# Nanobody substitutions at a Cas2 surface

The binder covers a patch of β-strands, with neighbouring loops and helices, where hydrophobic side chains lie among charged ones. This surface belongs to the CRISPR-associated endoribonuclease Cas2 from Pseudomonadota.

Target sequence: MQADEVRFMWLMVFFDLPTRTKPQRRRANRFRQFLKKDGYIMLQFSVYARVCRGQDAVDKHVRRVRTSLPKEGSVRTLQVTDRQYGRMELMLGIAPKTEEIGSSQMVLL

Starting nanobody: QVQLQESGGGLVQAGGSLRLSCAVSGITISSLHLYWYRQAPGKQRELVAIILTNDRTAYADSAKGRFTISRDNTKNTVYLQMDNLKPEDTAVYYCNAHHNMIRYWGQGTQVTVSS

Predicted complex (target, then binder):
């Protein structure tokens, strides 16, 4: 008979927040600061993750995100197991050359 | 450049203790969440212990009550005190931090617990 084991999970938070105006940038920065203070790490710009011990911690932190939502934009959450999180690959591409935009390059559009 | 270097591993008898250290250079640890992972032969790397910037900690069930993560911001070092060691604790132990979207790992330190 197997006893329940509390597992580490990761709560991922993805957001797309408007930053065109100074008030919008201030609100976006406030949300980022909330996430950092609440134990998240930044994986990419607008992608944050927090380790959570067990489902209860995940649920707690989802509620905290919900109560801290910015007025505008969107926020998505996804929980994954620590095993799934550990399989995450960082893939770096060669920076694409911007095609030269001149008379000949307009044909490519 | 940010570097992490683990030390303090070795061979120890079951029931014994070890204290692992992770010296961090290139960044001040007071602003970092810090992690200990381990990887036993033939197994996936697993998270063992966490210390957050506010000093809250969490442990894997296999480590709870026996392992203690701590840090000394003045020495820029994070520690893993391991007590009542068991043969199943045998693994390479890694410290880890995330900074500016990059995961930093140390080279690891071997812990071997003999029965």
């Amino acid at each position: 008979m197997q006893a329940d084991e509390v597992r580490f999970m990761w709560l991922m938070v993805f957001f797309d927040l408007p930053t065109r105006t100074k008030p919008q940038r201030r609100r976006a920065n406030r949300f980022r600061q909330f996430l950092k203070k609440d134990g998240y790490i930044m994986l990419q710009f607008s992608v944050y993750a927090r380790v959570c011990r067990g489902q209860d911690a995940v649920d707690k932190h989802v509620r905290r995100v919900r109560t801290s939502l910015p007025k505008e934009g969107s926020v998505r959450t996804l929980q994954v197991t620590d095993r799934q999180y550990g399989r995450m690959e960082l893939m770096l591409g060669i920076a694409p050359k911007t095609e030269e935009i001149g008379s000949s390059q307009m044909v490519l559009l | 450049q940010v570097q992490l270097q683990e030390s303090g591993g070795g061979l120890v008898q079951a029931g014994g203790s070890l204290r692992l250290s992770c010296a961090v250079s290139g960044i001040t640890i007071s602003s970092l969440h810090l992690y200990w992972y381990r990887q036993a032969p033939g197994k996936q790397r697993e998270l063992v212990a966490i210390i957050l910037t506010n000093d809250r900690t969490a442990y894997a069930d296999s480590a709870k009550g026996r392992f203690t993560i701590s840090r000394d911001n003045t020495k820029n070092t994070v520690y893993l005190q391991m007590d009542n060691l068991k043969p199943e604790d045998t693994a390479v132990y890694y410290c880890n931090a995330h900074h500016n979207m990059i995961r930093y790992w140390g080279q690891g330190t071997q812990v071997t617990v003999s029965s």

All structures are predicted, and every change in binding is a computational judgement of them, not a measurement. Each mutant is compared with the reference, the best design up to that point. Numbering is sequential along each chain and follows no antibody scheme.

## 1. Y to V at position 35

Changing Y to V at position 35, in CDR1, is predicted to be deleterious. Neither the starting nanobody nor the mutant can be placed reliably on Cas2, so contacts cannot explain the cost of trading an aromatic ring for a small branched side chain.

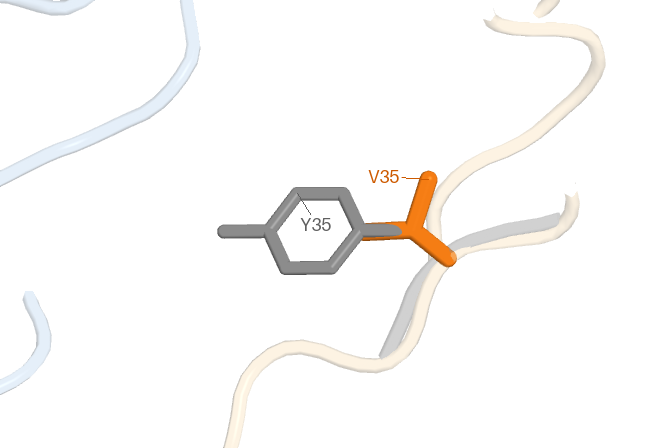
Y to V at position 35, with the old binder overlaid on the new pose, old side chain gray and new orange; target residues, blue in close-ups, are too distant to appear. Throughout, dashed lines are the polar contacts of just the one model drawn; some don't hold up in repeat predictions, and the text doesn't count them.

## 2. Y to H at position 59

In CDR2, Y to H at position 59 is predicted to be neutral. The binding pose is uncertain with either ring, and the starting design remains the reference.

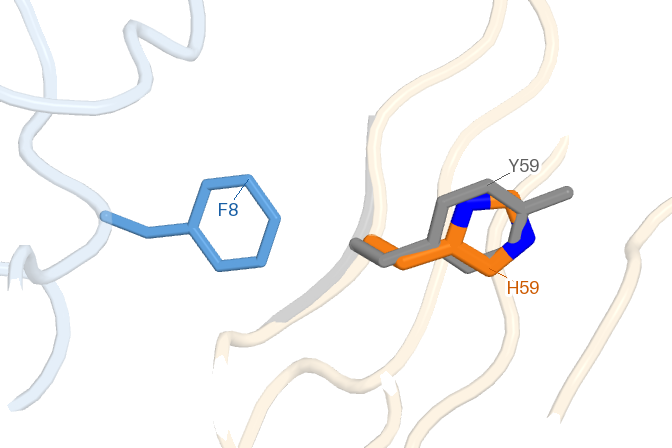
Y to H at position 59 near target F8, with the old binder overlaid on the new pose.

## 3. L to F at position 52 and Y to L at position 104

Together, L to F at position 52 (CDR2) and Y to L at position 104 (CDR3) are predicted to be beneficial. A well-defined pose emerges, with binder F52 resting against target G39, R50 and V51, while binder L104 makes no consistent contact.

A flat ring plausibly suits the backbone exposed at a glycine and the nonpolar parts of the neighbouring side chains. Neither substitution can be credited alone, however, and both are carried forward.

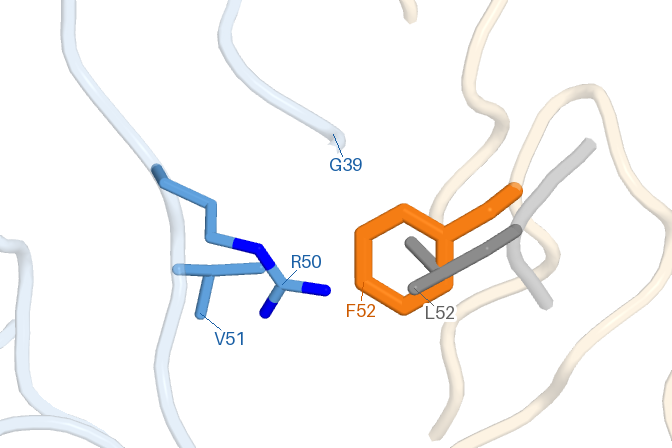
L to F at position 52, with target G39, R50 and V51.

## 4. L to Q at position 104

The substitution of L to Q at position 104 is predicted to be strongly deleterious. The pose becomes uncertain, although binder L104 has no persistent contact to lose. A polar amide may disturb a CDR3 conformation that depends on a hydrophobic residue, but the contacts do not establish this.

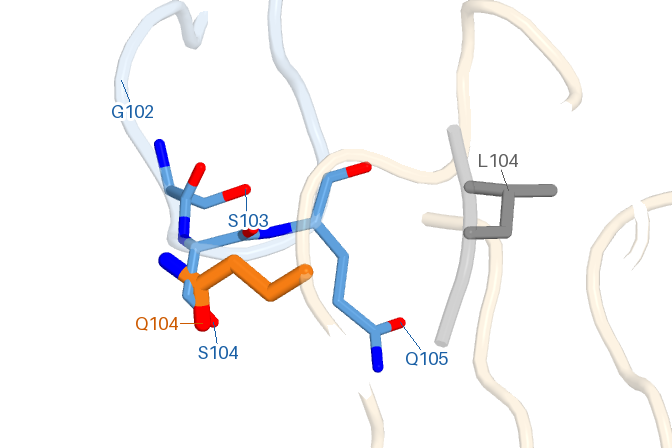
L to Q at position 104, overlaid on the earlier pose beside target G102, S103, S104 and Q105.

## 5. Y to K at position 35

A mutant with Y to K at position 35 is predicted to be strongly deleterious. In the reference, binder Y35 lies against target W10, whereas the mutant has no dependable pose. As with valine, losing the ring may matter, and a charge probably fits poorly beside tryptophan.

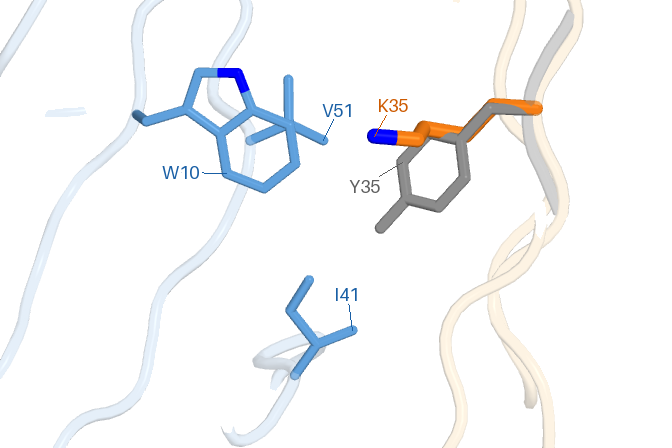
Y to K at position 35, overlaid on the earlier pose beside target W10, I41 and V51.

## 6. A to D at position 58

Changing A to D at position 58, in CDR2, is predicted to be beneficial. The aspartate keeps alanine's contact with target F8 and also reaches target R53. Opposite charges may help, although the modelled contact is packing rather than a salt bridge. Elsewhere, binder W105 meets target Q105. This mutant becomes the reference.

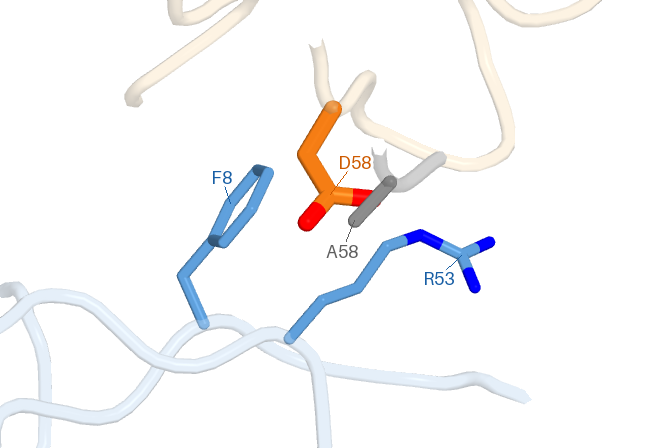
A to D at position 58, with target F8 and R53.

## 7. D to K at position 58 and M to T at position 101

Combining D to K at position 58 with M to T at position 101 (CDR3) is predicted to be strongly deleterious. Binder K58 loses touch with target F8 and R53, perhaps repelled by the arginine. The shorter binder T101 retains target M42 and L43 but no longer reaches target Q44, and binder W105 leaves target Q105. Either substitution could be responsible.

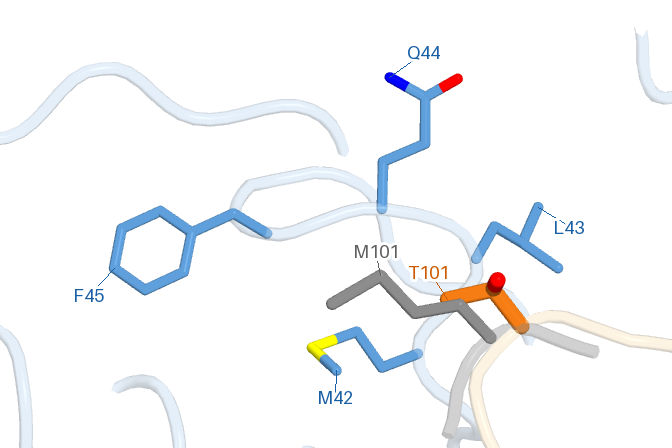
M to T at position 101, with target M42, L43, Q44 and F45.

## 8. L to F at position 104

The effect of L to F at position 104 is predicted to be neutral. In the current reference the leucine sits against target E100, which phenylalanine only grazes. Binder W105 also loses target Q105. Given the glutamine result, hydrophobic character seems more important here than exact shape. Leucine stays.

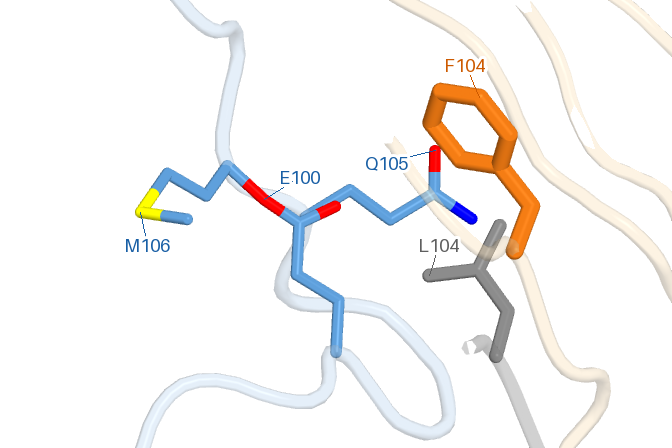
L to F at position 104, with target E100, Q105 and M106.

## 9. Y to N at position 35 and R to Y at position 103

Pairing Y to N at position 35 with R to Y at position 103 (CDR3) is predicted to be deleterious. Binder N35 gives up target W10, and binder position 103 trades target Y85 for L109. The nanobody moves, separating its M101 from target M42 and L43 and its W105 from target Q105. The result agrees with the earlier position 35 mutants, but neither substitution is isolated.

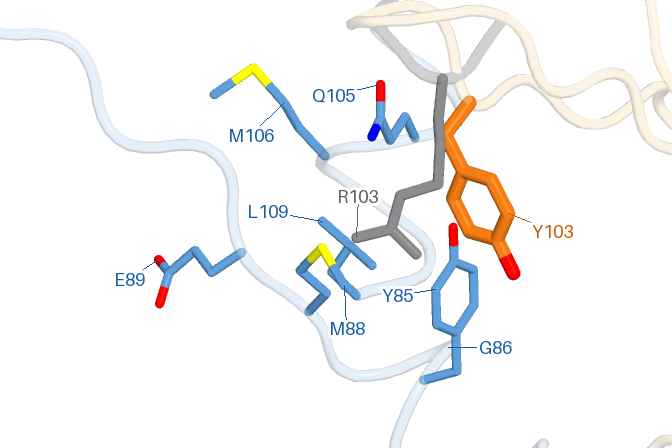
R to Y at position 103, with nearby target residues including Y85, M106 and L109.

## 10. Y to P at position 35

On its own, Y to P at position 35 is predicted to be deleterious. Contact with target W10 disappears and the pose changes, with binder I50 leaving target F8 and binder W105 leaving target Q105. Proline may strain the backbone, but what all the replacements here share is the missing aromatic ring.

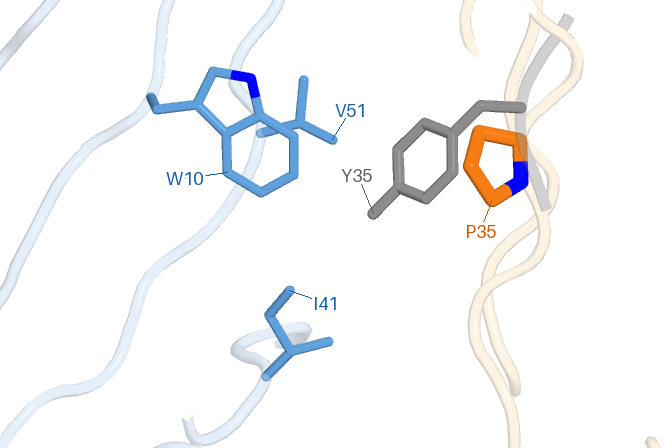
Y to P at position 35, with target W10, I41 and V51.

## 11. H to I at position 98

In CDR3, H to I at position 98 is predicted to be strongly deleterious. Both side chains touch target I41, but isoleucine cannot reproduce histidine's hydrogen bond to target Y85. Binder A60 gains target F8, while binder W105 loses target Q105. Hydrophobic contact alone appears insufficient, suggesting a role for histidine's polarity or flat shape.

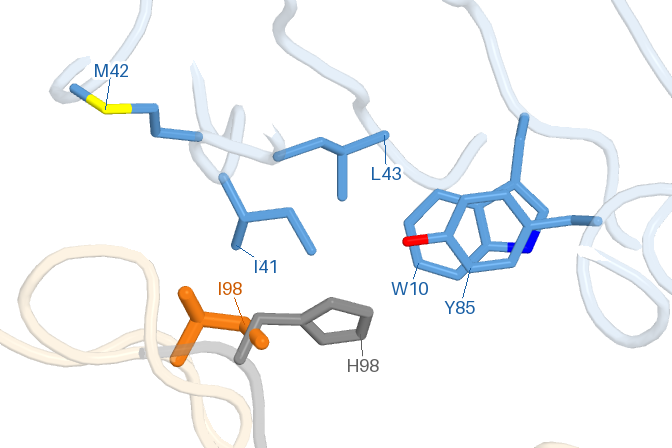
H to I at position 98, with target W10, I41, M42, L43 and Y85.

## 12. I to A at position 102

Trimming I to A at position 102, in CDR3, is predicted to be neutral. Alanine drops the contact with target E100, so isoleucine's packing against that charged residue probably contributes little in this pose. The reference keeps isoleucine.

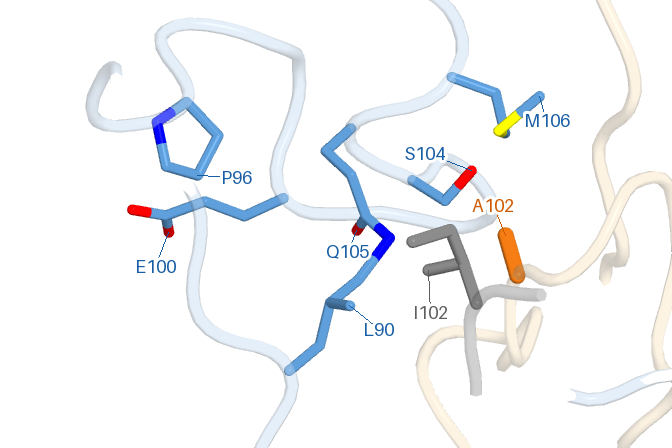
I to A at position 102, with nearby target residues including P96, E100 and M106.

## 13. R to N at position 103

The substitution of R to N at position 103 is predicted to be beneficial. Arginine leans on target Y85, whereas the compact amide forms a hydrogen bond with target E99.

The nanobody also repositions. Its H33 gains a hydrogen bond to the backbone of target K36, its Q44 loses both packing and a hydrogen bond with target R83, and its W105 leaves target Q105. The gain may reflect this whole rearrangement. Binder N103 is carried forward.

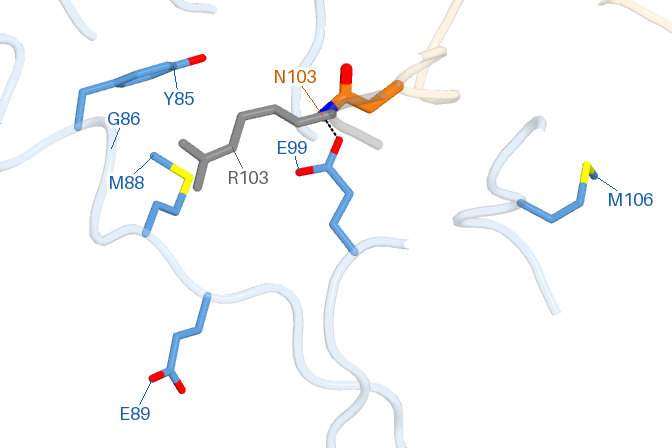
R to N at position 103, with nearby target residues including Y85, E89 and E99.

## 14. R to I at position 56

Changing R to I at position 56, in CDR2, is predicted to be deleterious. Neither residue touches Cas2 consistently, so the contacts leave this result unexplained. Arginine stays.

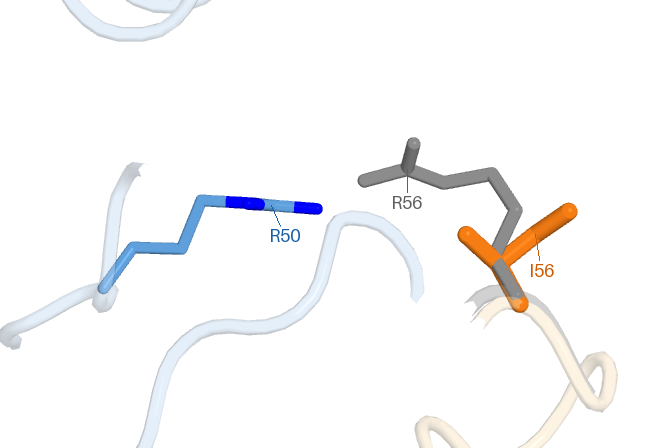
R to I at position 56, with target R50.

## 15. F to G at position 52 and H to V at position 98

A mutant carrying F to G at position 52 and H to V at position 98 is predicted to be strongly deleterious. It can no longer be placed with confidence. Glycine removes the ring covering target G39, R50 and V51, and valine replaces the ring against target I41.

Either loss could matter. Binder H98 has no hydrogen bond to target Y85 in this reference, so that bond cannot explain the result.

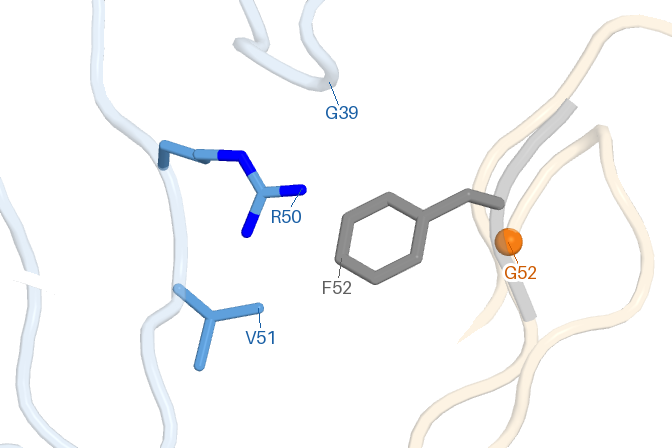
F to G at position 52, with target G39, R50 and V51.

## 16. I to V at position 50 and N to D at position 100

Jointly, I to V at position 50 (CDR2) and N to D at position 100 (CDR3) are predicted to be beneficial. Their own contacts are unchanged: binder V50 still meets target V51, and binder D100 only brushes target M42. The pose adjusts, bringing binder Y35 against target I41. A better overall fit may explain the gain, which cannot be assigned to either substitution. Both are kept.

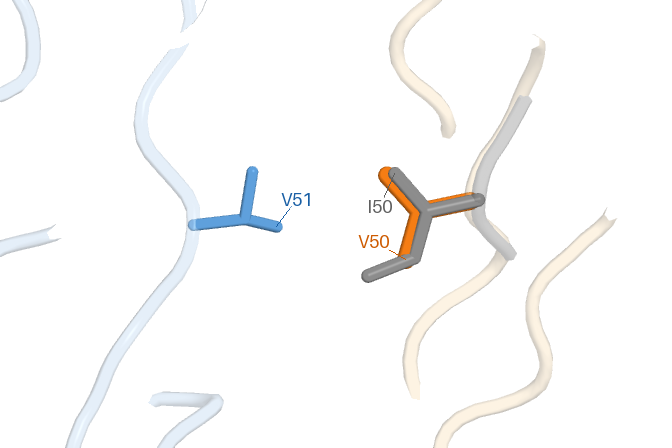
I to V at position 50, with target V51.

## What this surface wants from a binder

Mutant 16 is the best design overall, carrying V50, F52, D58, D100, N103 and L104. It is predicted to bind far better than the start, through a confidently modelled interface.

Final nanobody: QVQLQESGGGLVQAGGSLRLSCAVSGITISSLHLYWYRQAPGKQRELVAVIFTNDRTDYADSAKGRFTISRDNTKNTVYLQMDNLKPEDTAVYYCNAHHDMINLWGQGTQVTVSS

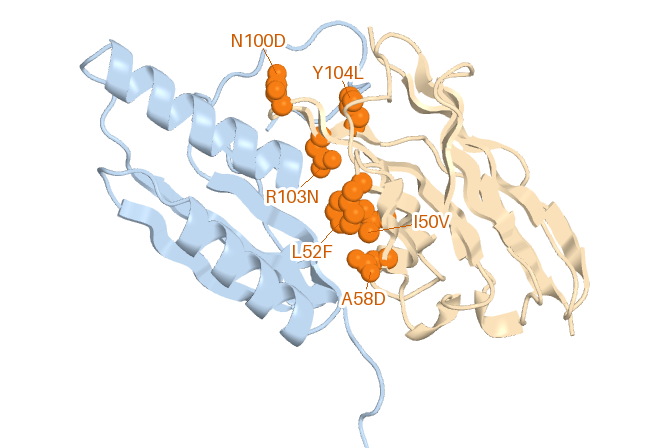
The final complex, with Cas2 pale blue, the nanobody pale orange and side chains that differ from the start as orange spheres.

The predictions favor rings over the target's strands: binder Y35 and H98 against target I41, and binder F52 across target G39, R50 and V51. Nonpolar side chains extend this contact, with binder L47 and V50 on target V51, binder M101 along target M42, L43 and Q44, and binder I102 and L104 on target M106. Support for binder V50, F52 and M101 comes only from contacts and paired substitutions, and binder I102 is dispensable in an earlier pose.

Around target R53, the predictions favor acidic partners: binder D58 packs there, and the unchanged framework residue D61 forms a salt bridge. At binder position 103, a small neutral amide is preferred to arginine.

The predictions argue against replacing binder Y35 with a non-aromatic residue, H98 with an aliphatic one, L104 with glutamine or R56 with isoleucine. Less certainly, they also disfavor a positive charge at binder position 58 and shortened side chains at positions 52 and 101.